# Shaping a helical minibinder against a Nitrososphaera protein

An arginine stands out at the edge of a largely nonpolar, helical patch on the target, the Nitrososphaera output domain-containing protein. A 74-residue minibinder meets this patch with two helices. Nobody has measured binding here, and every structure and outcome below comes from computational prediction.

Target sequence: MVLGAIVDSEKTADAILADLQAIFGARVFDALAATIVKDHLGGEMDVRTAIMQRPDLFERAFIAILGEIGERVLAFVCNKLQAGLPPDENSSSSIVYSKA

Starting binder: SKKKEEEEKRERIEFLELQLEAAKFVARKFERLYRAARRRGKLSPESARVFRRIIKEARENEKYARRELKKILQ

Structure prediction before any mutation:
């Protein structure tokens, strides 16, 4: 999966984050995000910034932590984004992007 | 249309299956991390509370996804 080929804007990154939060739940995703930042991003780059500027690092970190489930989740989110479906219409209640 | 409804149902099923597997994985991973931190004596009461809350919420997400899949697949 090549997340970097998909992420081309702030809007795209926020859509990805909204879908990830919907799949995991906000609190659970926040814990995963904190682990990614601490263990794989050097504690300096939050996941929103990583998705926008270093999607290769985010993808590797996400898969390193979650394994095959991470690959499947990213594939689902990327396919949904390429199909033009916004995350809010299919699964989530509201977007929580500013807190990530 | 009927085709759009079937696609949305299929996507909903896939979403719930991912939600279920993700919840199972997170519960297991954080439980292992919690037990490891506890054995090393590196677990403050506040950290223990946070770990237990995350594990509990992941297990609740698992139960939710199972129930929703049962409804759709019946």
């Amino acid at each position: 999966m090549v997340l970097g080929a998909i992420v081309d804007s702030e809007k795209t990154a926020d859509a990805i984050l909204a879908d990830l939060q919907a799949i995991f739940g906000a609190r659970v995703f926040d814990a995963l995000a904190a682990t990614i930042v601490k263990d794989h991003l050097g504690g300096e780059m939050d996941v929103r910034t990583a998705i926008m500027q270093r999607p290769d690092l985010f993808e590797r970190a996400f898969i390193a932590i979650l394994g095959e489930i991470g690959e499947r989740v990213l594939a689902f989110v990327c396919n949904k984004l390429q199909a033009g479906l916004p995350p809010d219409e299919n699964s989530s209640s509201s977007i929580v992007y500013s807190k990530a | 249309s009927k085709k759009k409804e079937e696609e949305e149902k299929r996507e909903r099923i896939e979403f719930l299956e991912l939600q279920l597997e993700a919840a199972k994985f997170v519960a297991r991973k954080f439980e292992r991390l919690y037990r490891a931190a506890r054995r090393r004596g590196k677990l403050s009461p506040e950290s223990a509370r946070v770990f237990r809350r995350i594990i509990k919420e992941a297990r609740e997400n698992e139960k939710y996804a199972r129930r929703e899949l049962k409804k759709i697949l019946q």

Each design makes one substitution in the best design so far and is compared with it. At first, that is the starting binder.

## The middle of helix 1

Is predicted binding lost with F to V at position 25? No, it improves. The binder's F25 lies against the target's I65 and L66, whereas valine meets L66 and I69. A compact, branched side chain may fit among these aliphatic residues more easily than a ring does. V25 is carried forward.

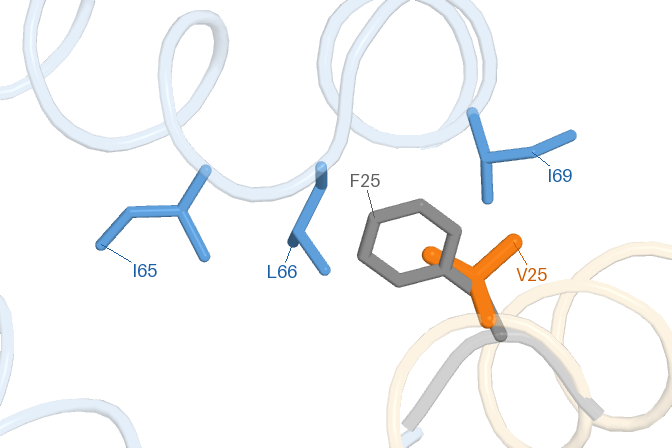
F to V at position 25 beside the target's I65, L66 and I69, with the old side chain gray, the new one orange and target residues blue. Throughout, dashed lines are the polar contacts of just the one model drawn; a bond that most other predictions lack is treated as absent in the text.

Assume V to S at position 26 is introduced. Is binding predicted to drop? No, it is predicted to rise. The binder's V26 rests on the target's F24 and V28, while serine only grazes those residues and L32. Lighter contact does not itself explain a gain, though less bulk may let the neighboring side chains settle better. The best design so far now carries V25 and S26.

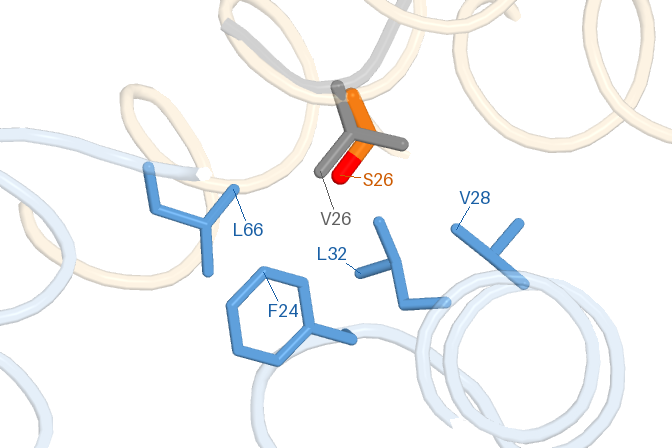
V to S at position 26, with the target's F24, V28, L32 and L66.

Does the design with F to G at position 30 bind more tightly in the prediction? No, it is far weaker. The binder's F30 covers the target's A31 and L32, and glycine keeps no steady contact. The binder's E57 picks up contacts with the target's G25, V28 and the backbone of A26, but these do not compensate. Losing the ring probably uncovers nonpolar surface, and glycine may also loosen the helix. F30 stays.

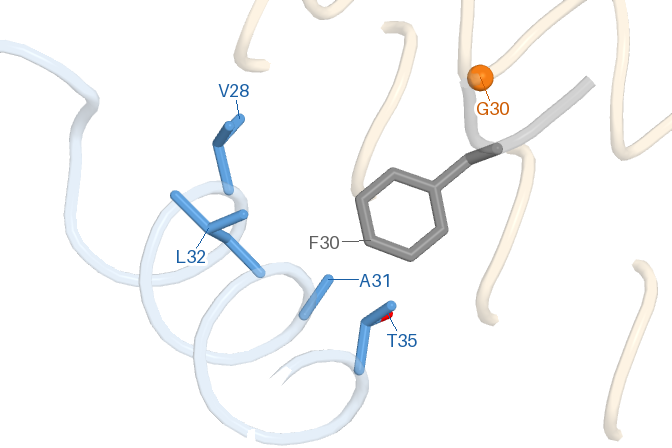
F to G at position 30, with the target's V28, A31, L32 and T35.

## The early turns of helix 1

Does F to V at position 15 cost any predicted binding? No, binding is preserved. The binder's F15 spans the target's A22, I23 and F76, while valine reaches only F76. The ring's extra reach seems dispensable, but with nothing gained, F15 is kept.

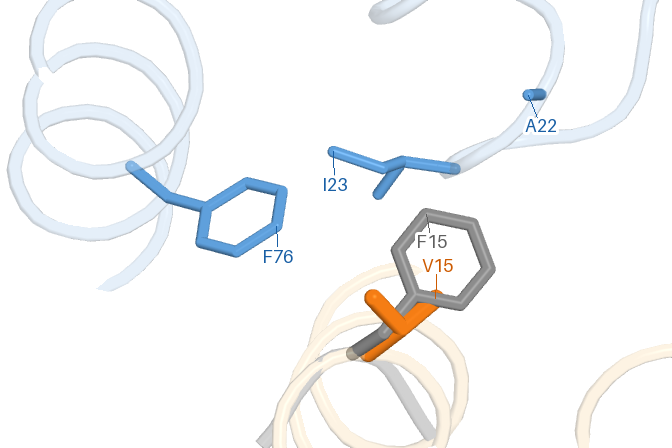
F to V at position 15, with the target's A22, I23 and F76.

Suppose E to P at position 6 is introduced. Is binding expected to fall? No, it is expected to stay level. Neither residue has a steady contact with the target, although the binder's L18 now also meets the target's I23. Proline disrupts helices, but this one may be too far from the interface to matter. E6 remains.

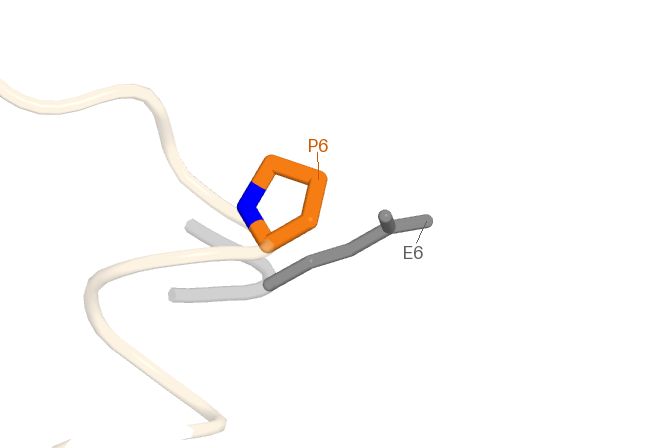
E to P at position 6, with no target residue near enough to draw.

Does E to P at position 14 give a tighter modelled complex? No, binding is essentially unchanged. The binder's E14 leans on the target's F76, and proline gives up that contact, while the binder's L18 again reaches the target's I23. The glutamate's contact appears to contribute little. The proline is not adopted.

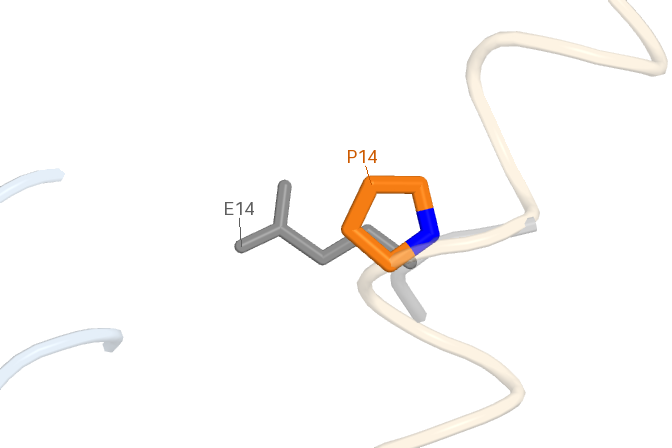
E to P at position 14, with the old binder laid onto the new pose and no target residue near enough to draw.

## Charged positions on both helices

Is predicted binding lost with R to Q at position 53? No, it holds. On helix 2, the binder's R53 lies against the target's R27, bringing like charges together. Glutamine removes that repulsion but only brushes R27. The two effects may cancel, or both may be small. R53 stays.

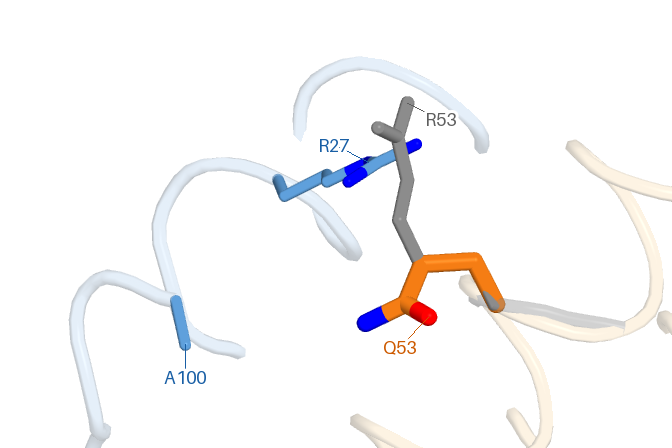
R to Q at position 53, with the target's R27 and A100.

Assume E to F at position 14 is introduced. Is binding predicted to drop? No, it is predicted to stay level. Like the binder's glutamate, phenylalanine rests against the target's F76. Pairing aromatic rings can be favorable, yet neither this pairing nor losing the contact with proline matters much, which suggests a peripheral position. E14 is retained.

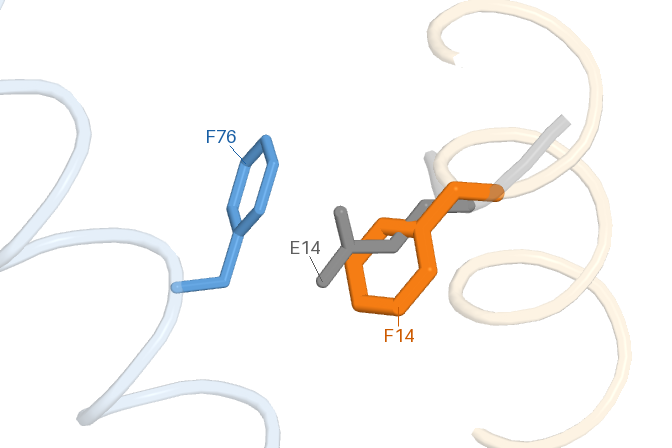
E to F at position 14, with the target's F76.

Is the design with E to D at position 57 predicted to bind more tightly? No, it binds about as well. The binder's E57 lies along the target's R27 and forms a salt bridge with it, and the shorter aspartate does the same. Elsewhere, the binder's L18 loses touch with the target's V73. Either acid seems able to reach the flexible arginine, and E57 is kept.

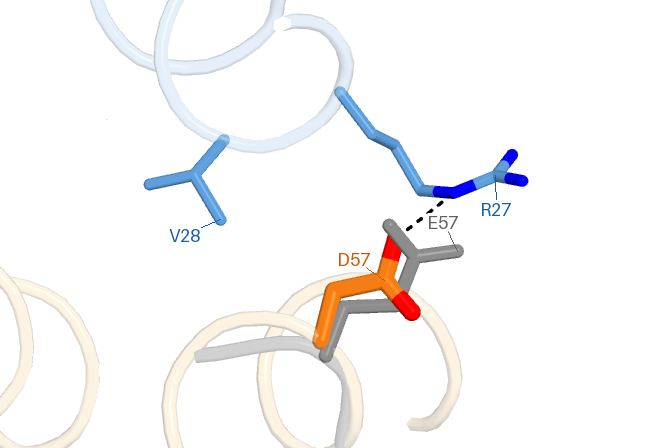
E to D at position 57, with the target's R27 and V28.

Does predicted binding suffer with K to R at position 29? No, it is preserved. Both the binder's lysine and the new arginine lie against the target's I65. Each has a hydrocarbon stem beneath its charged tip, which probably serves this nonpolar neighbor equally well. K29 remains.

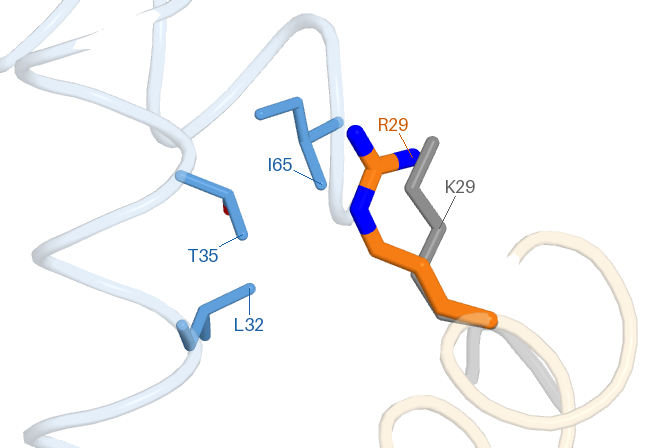
K to R at position 29, with the target's L32, T35 and I65.

Suppose E to A at position 57 is introduced. Is binding expected to drop? No, it is expected to hold steady. Alanine still touches the target's R27, but the salt bridge is gone, as is the contact between the binder's I54 and R27. The charge pair may be worth little because water competes for exposed charges. The best design so far keeps E57.

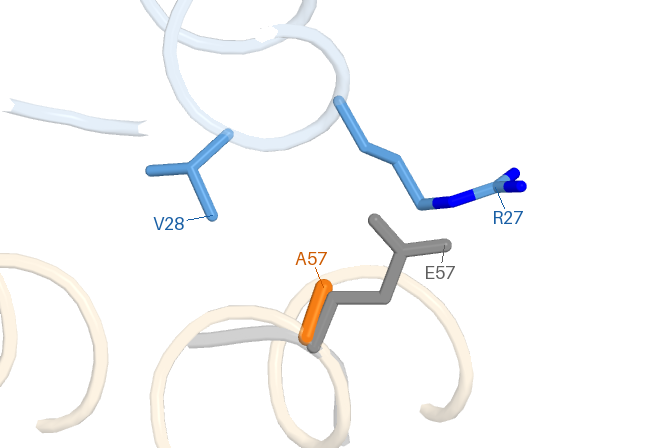
E to A at position 57, with the target's R27 and V28.

Does R to E at position 53 tighten predicted binding? No, it is essentially unchanged. Glutamate stays against the target's R27 and turns the like-charge pairing into a salt bridge. The binder's L18 also gains the target's I23, and its E57 gains V28. Since positive, neutral and negative residues fare alike at position 53, charge seems to count for little here. The substitution is not taken up.

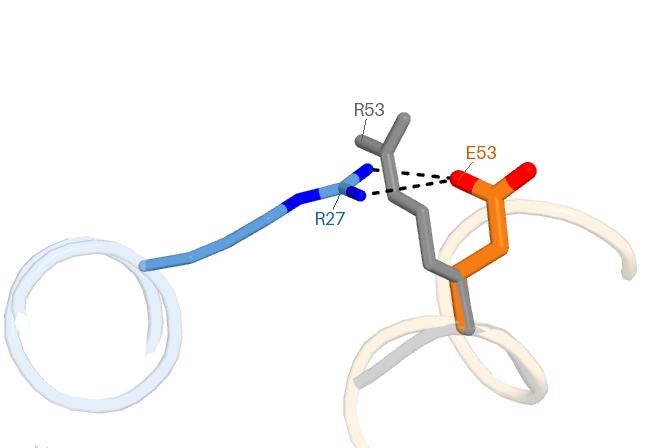
R to E at position 53, with the target's R27.

## Uncharged positions on both helices

Is predicted binding lost with L to R at position 18? Yes, it declines sharply. The binder's L18 nestles among the target's R72, V73 and F76. With arginine, the binder cannot be placed on the target with confidence, so no new contacts can be described. A likely cause is a long, positive side chain forced into a nonpolar site beside the target's own R72. L18 stays.

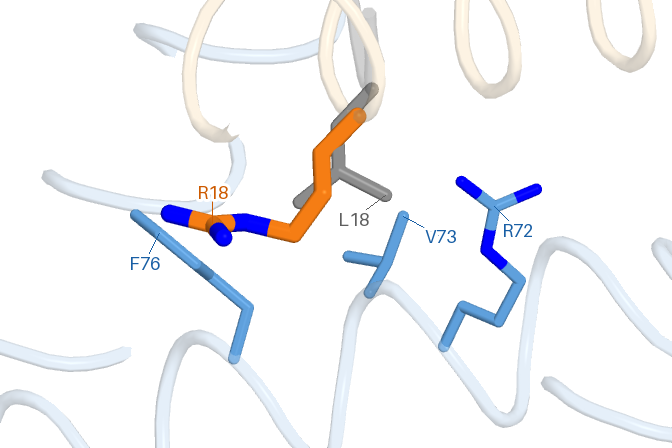
L to R at position 18, with the variant laid onto the earlier design's pose beside the target's R72, V73 and F76.

Assume I to V at position 54 is introduced. Is binding predicted to fall? No, it is predicted to stay level. The binder's I54 meets the target's R27, V28 and A31, and valine keeps all of them, while the binder's E57 adds a contact with V28. Isoleucine's extra carbon appears unnecessary, but removing it brings no gain, so I54 is kept.

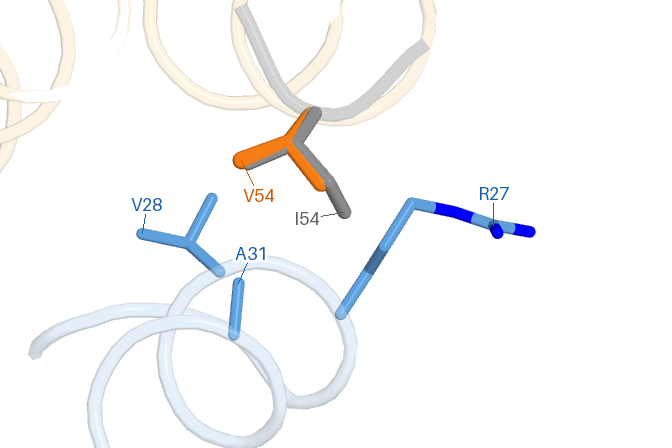
I to V at position 54, with the target's R27, V28 and A31.

Is the design with F to M at position 15 modelled to bind more tightly? No, binding is much the same. Methionine covers the target's A22, I23 and F76 as the binder's phenylalanine does, and the binder's L18 gains I23. Together with the valine result, this suggests that the position does not need an aromatic ring. F15 remains.

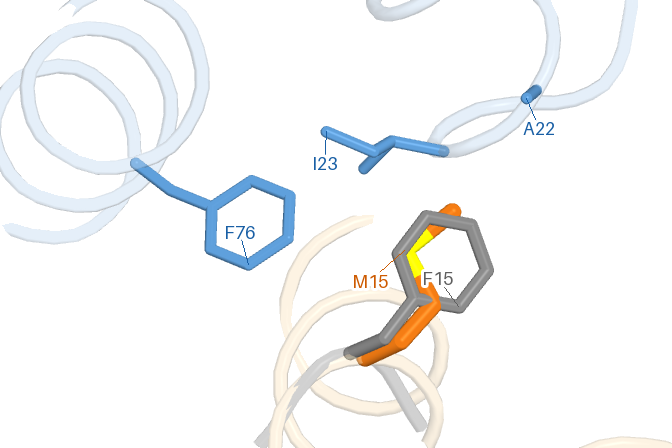
F to M at position 15, with the target's A22, I23 and F76.

Does L to Q at position 33 weaken predicted binding? No, it is preserved. The binder's L33 only skims the target's T35, and so does glutamine, while the binder's E57 gains the target's V28. So light a contact probably leaves little to lose by turning polar. L33 is retained.

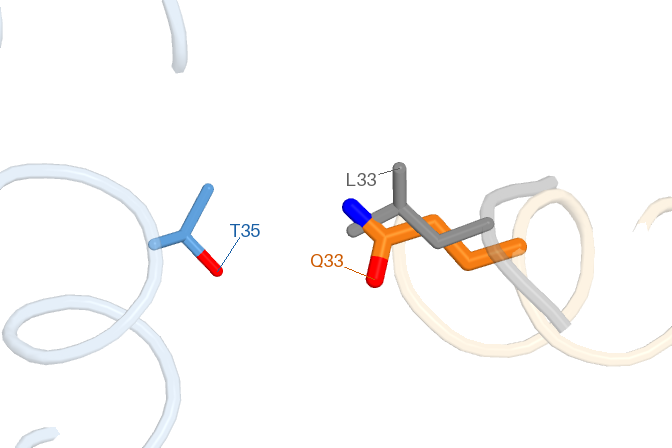
L to Q at position 33, with the target's T35.

Suppose L to F at position 33 is introduced instead. Is binding expected to drop? No, it is expected to stay level. The larger ring makes fuller contact with the target's T35 than leucine does, and the binder's K29 gains a hydrogen bond to the backbone of the target's I65. These additions bring no clear benefit, perhaps because they lie at the rim. L33 stays.

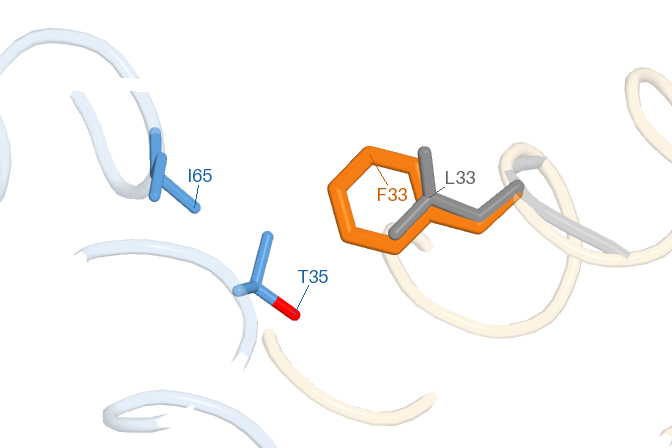
L to F at position 33, with the target's T35 and I65.

Does V to T at position 25 give tighter predicted binding? No, it is essentially unchanged. Threonine has nearly the shape of the binder's valine and meets the same target residues, L66 and I69. Elsewhere, the binder's L18 gains the target's I23, and its R53 slips off R27. With valine and threonine level and phenylalanine behind, size seems to matter more here than a fully nonpolar surface. V25 is kept.

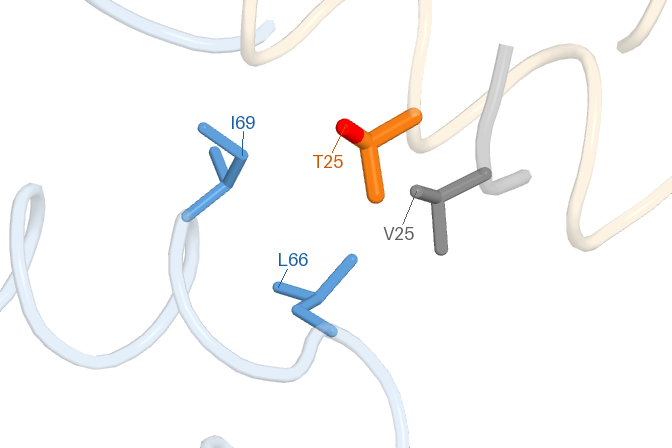
V to T at position 25, with the target's L66 and I69.

Is predicted binding lost with F to Y at position 15? No, it is maintained. Tyrosine keeps the target's I23 and F76 but loses A22, and the binder's E14 no longer rests on F76. The position seems to accept a hydroxyl as readily as a change of size. F15 remains.

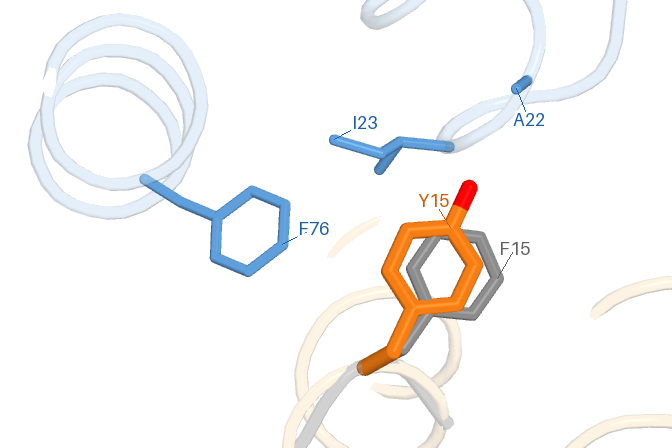
F to Y at position 15, with the target's A22, I23 and F76.

## The interface as a whole

The best design overall carries F to V at position 25 and V to S at position 26. It is predicted to bind better than the starting binder, and its interface is modelled with confidence.

Final binder: SKKKEEEEKRERIEFLELQLEAAKVSARKFERLYRAARRRGKLSPESARVFRRIIKEARENEKYARRELKKILQ

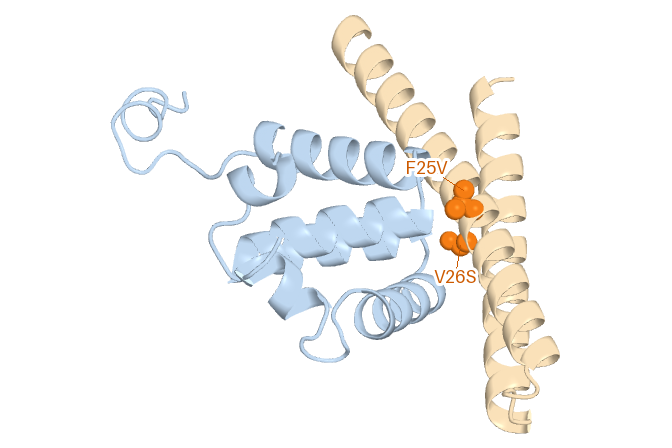
The whole final complex, with the target pale blue, the binder pale orange and the side chains that differ from the start as orange spheres.

What does this target want from a binder? The predictions favor a helix with substantial nonpolar side chains at position 18, leucine against the target's R72, V73 and F76, and at position 30, phenylalanine over the target's A31 and L32. Only one replacement is tried at each, so other nonpolar residues might also serve. Between them, small residues are favored: valine or threonine at position 25, facing the target's L66 and I69, and serine at position 26.

The predictions leave more freedom elsewhere. Position 15 accepts F, V, M or Y, position 54 accepts I or V, and positions 6, 14, 29 and 33 tolerate the substitutions tried. Salt bridges from positions 53 and 57 to the target's R27 bring no clear advantage. The binder's Q19 and N61 form hydrogen bonds to the target's backbone at A22 and F24, though their importance is untested. What the predictions most disfavor is arginine at position 18 and glycine at position 30, followed by the bulk of phenylalanine at position 25 and valine at position 26.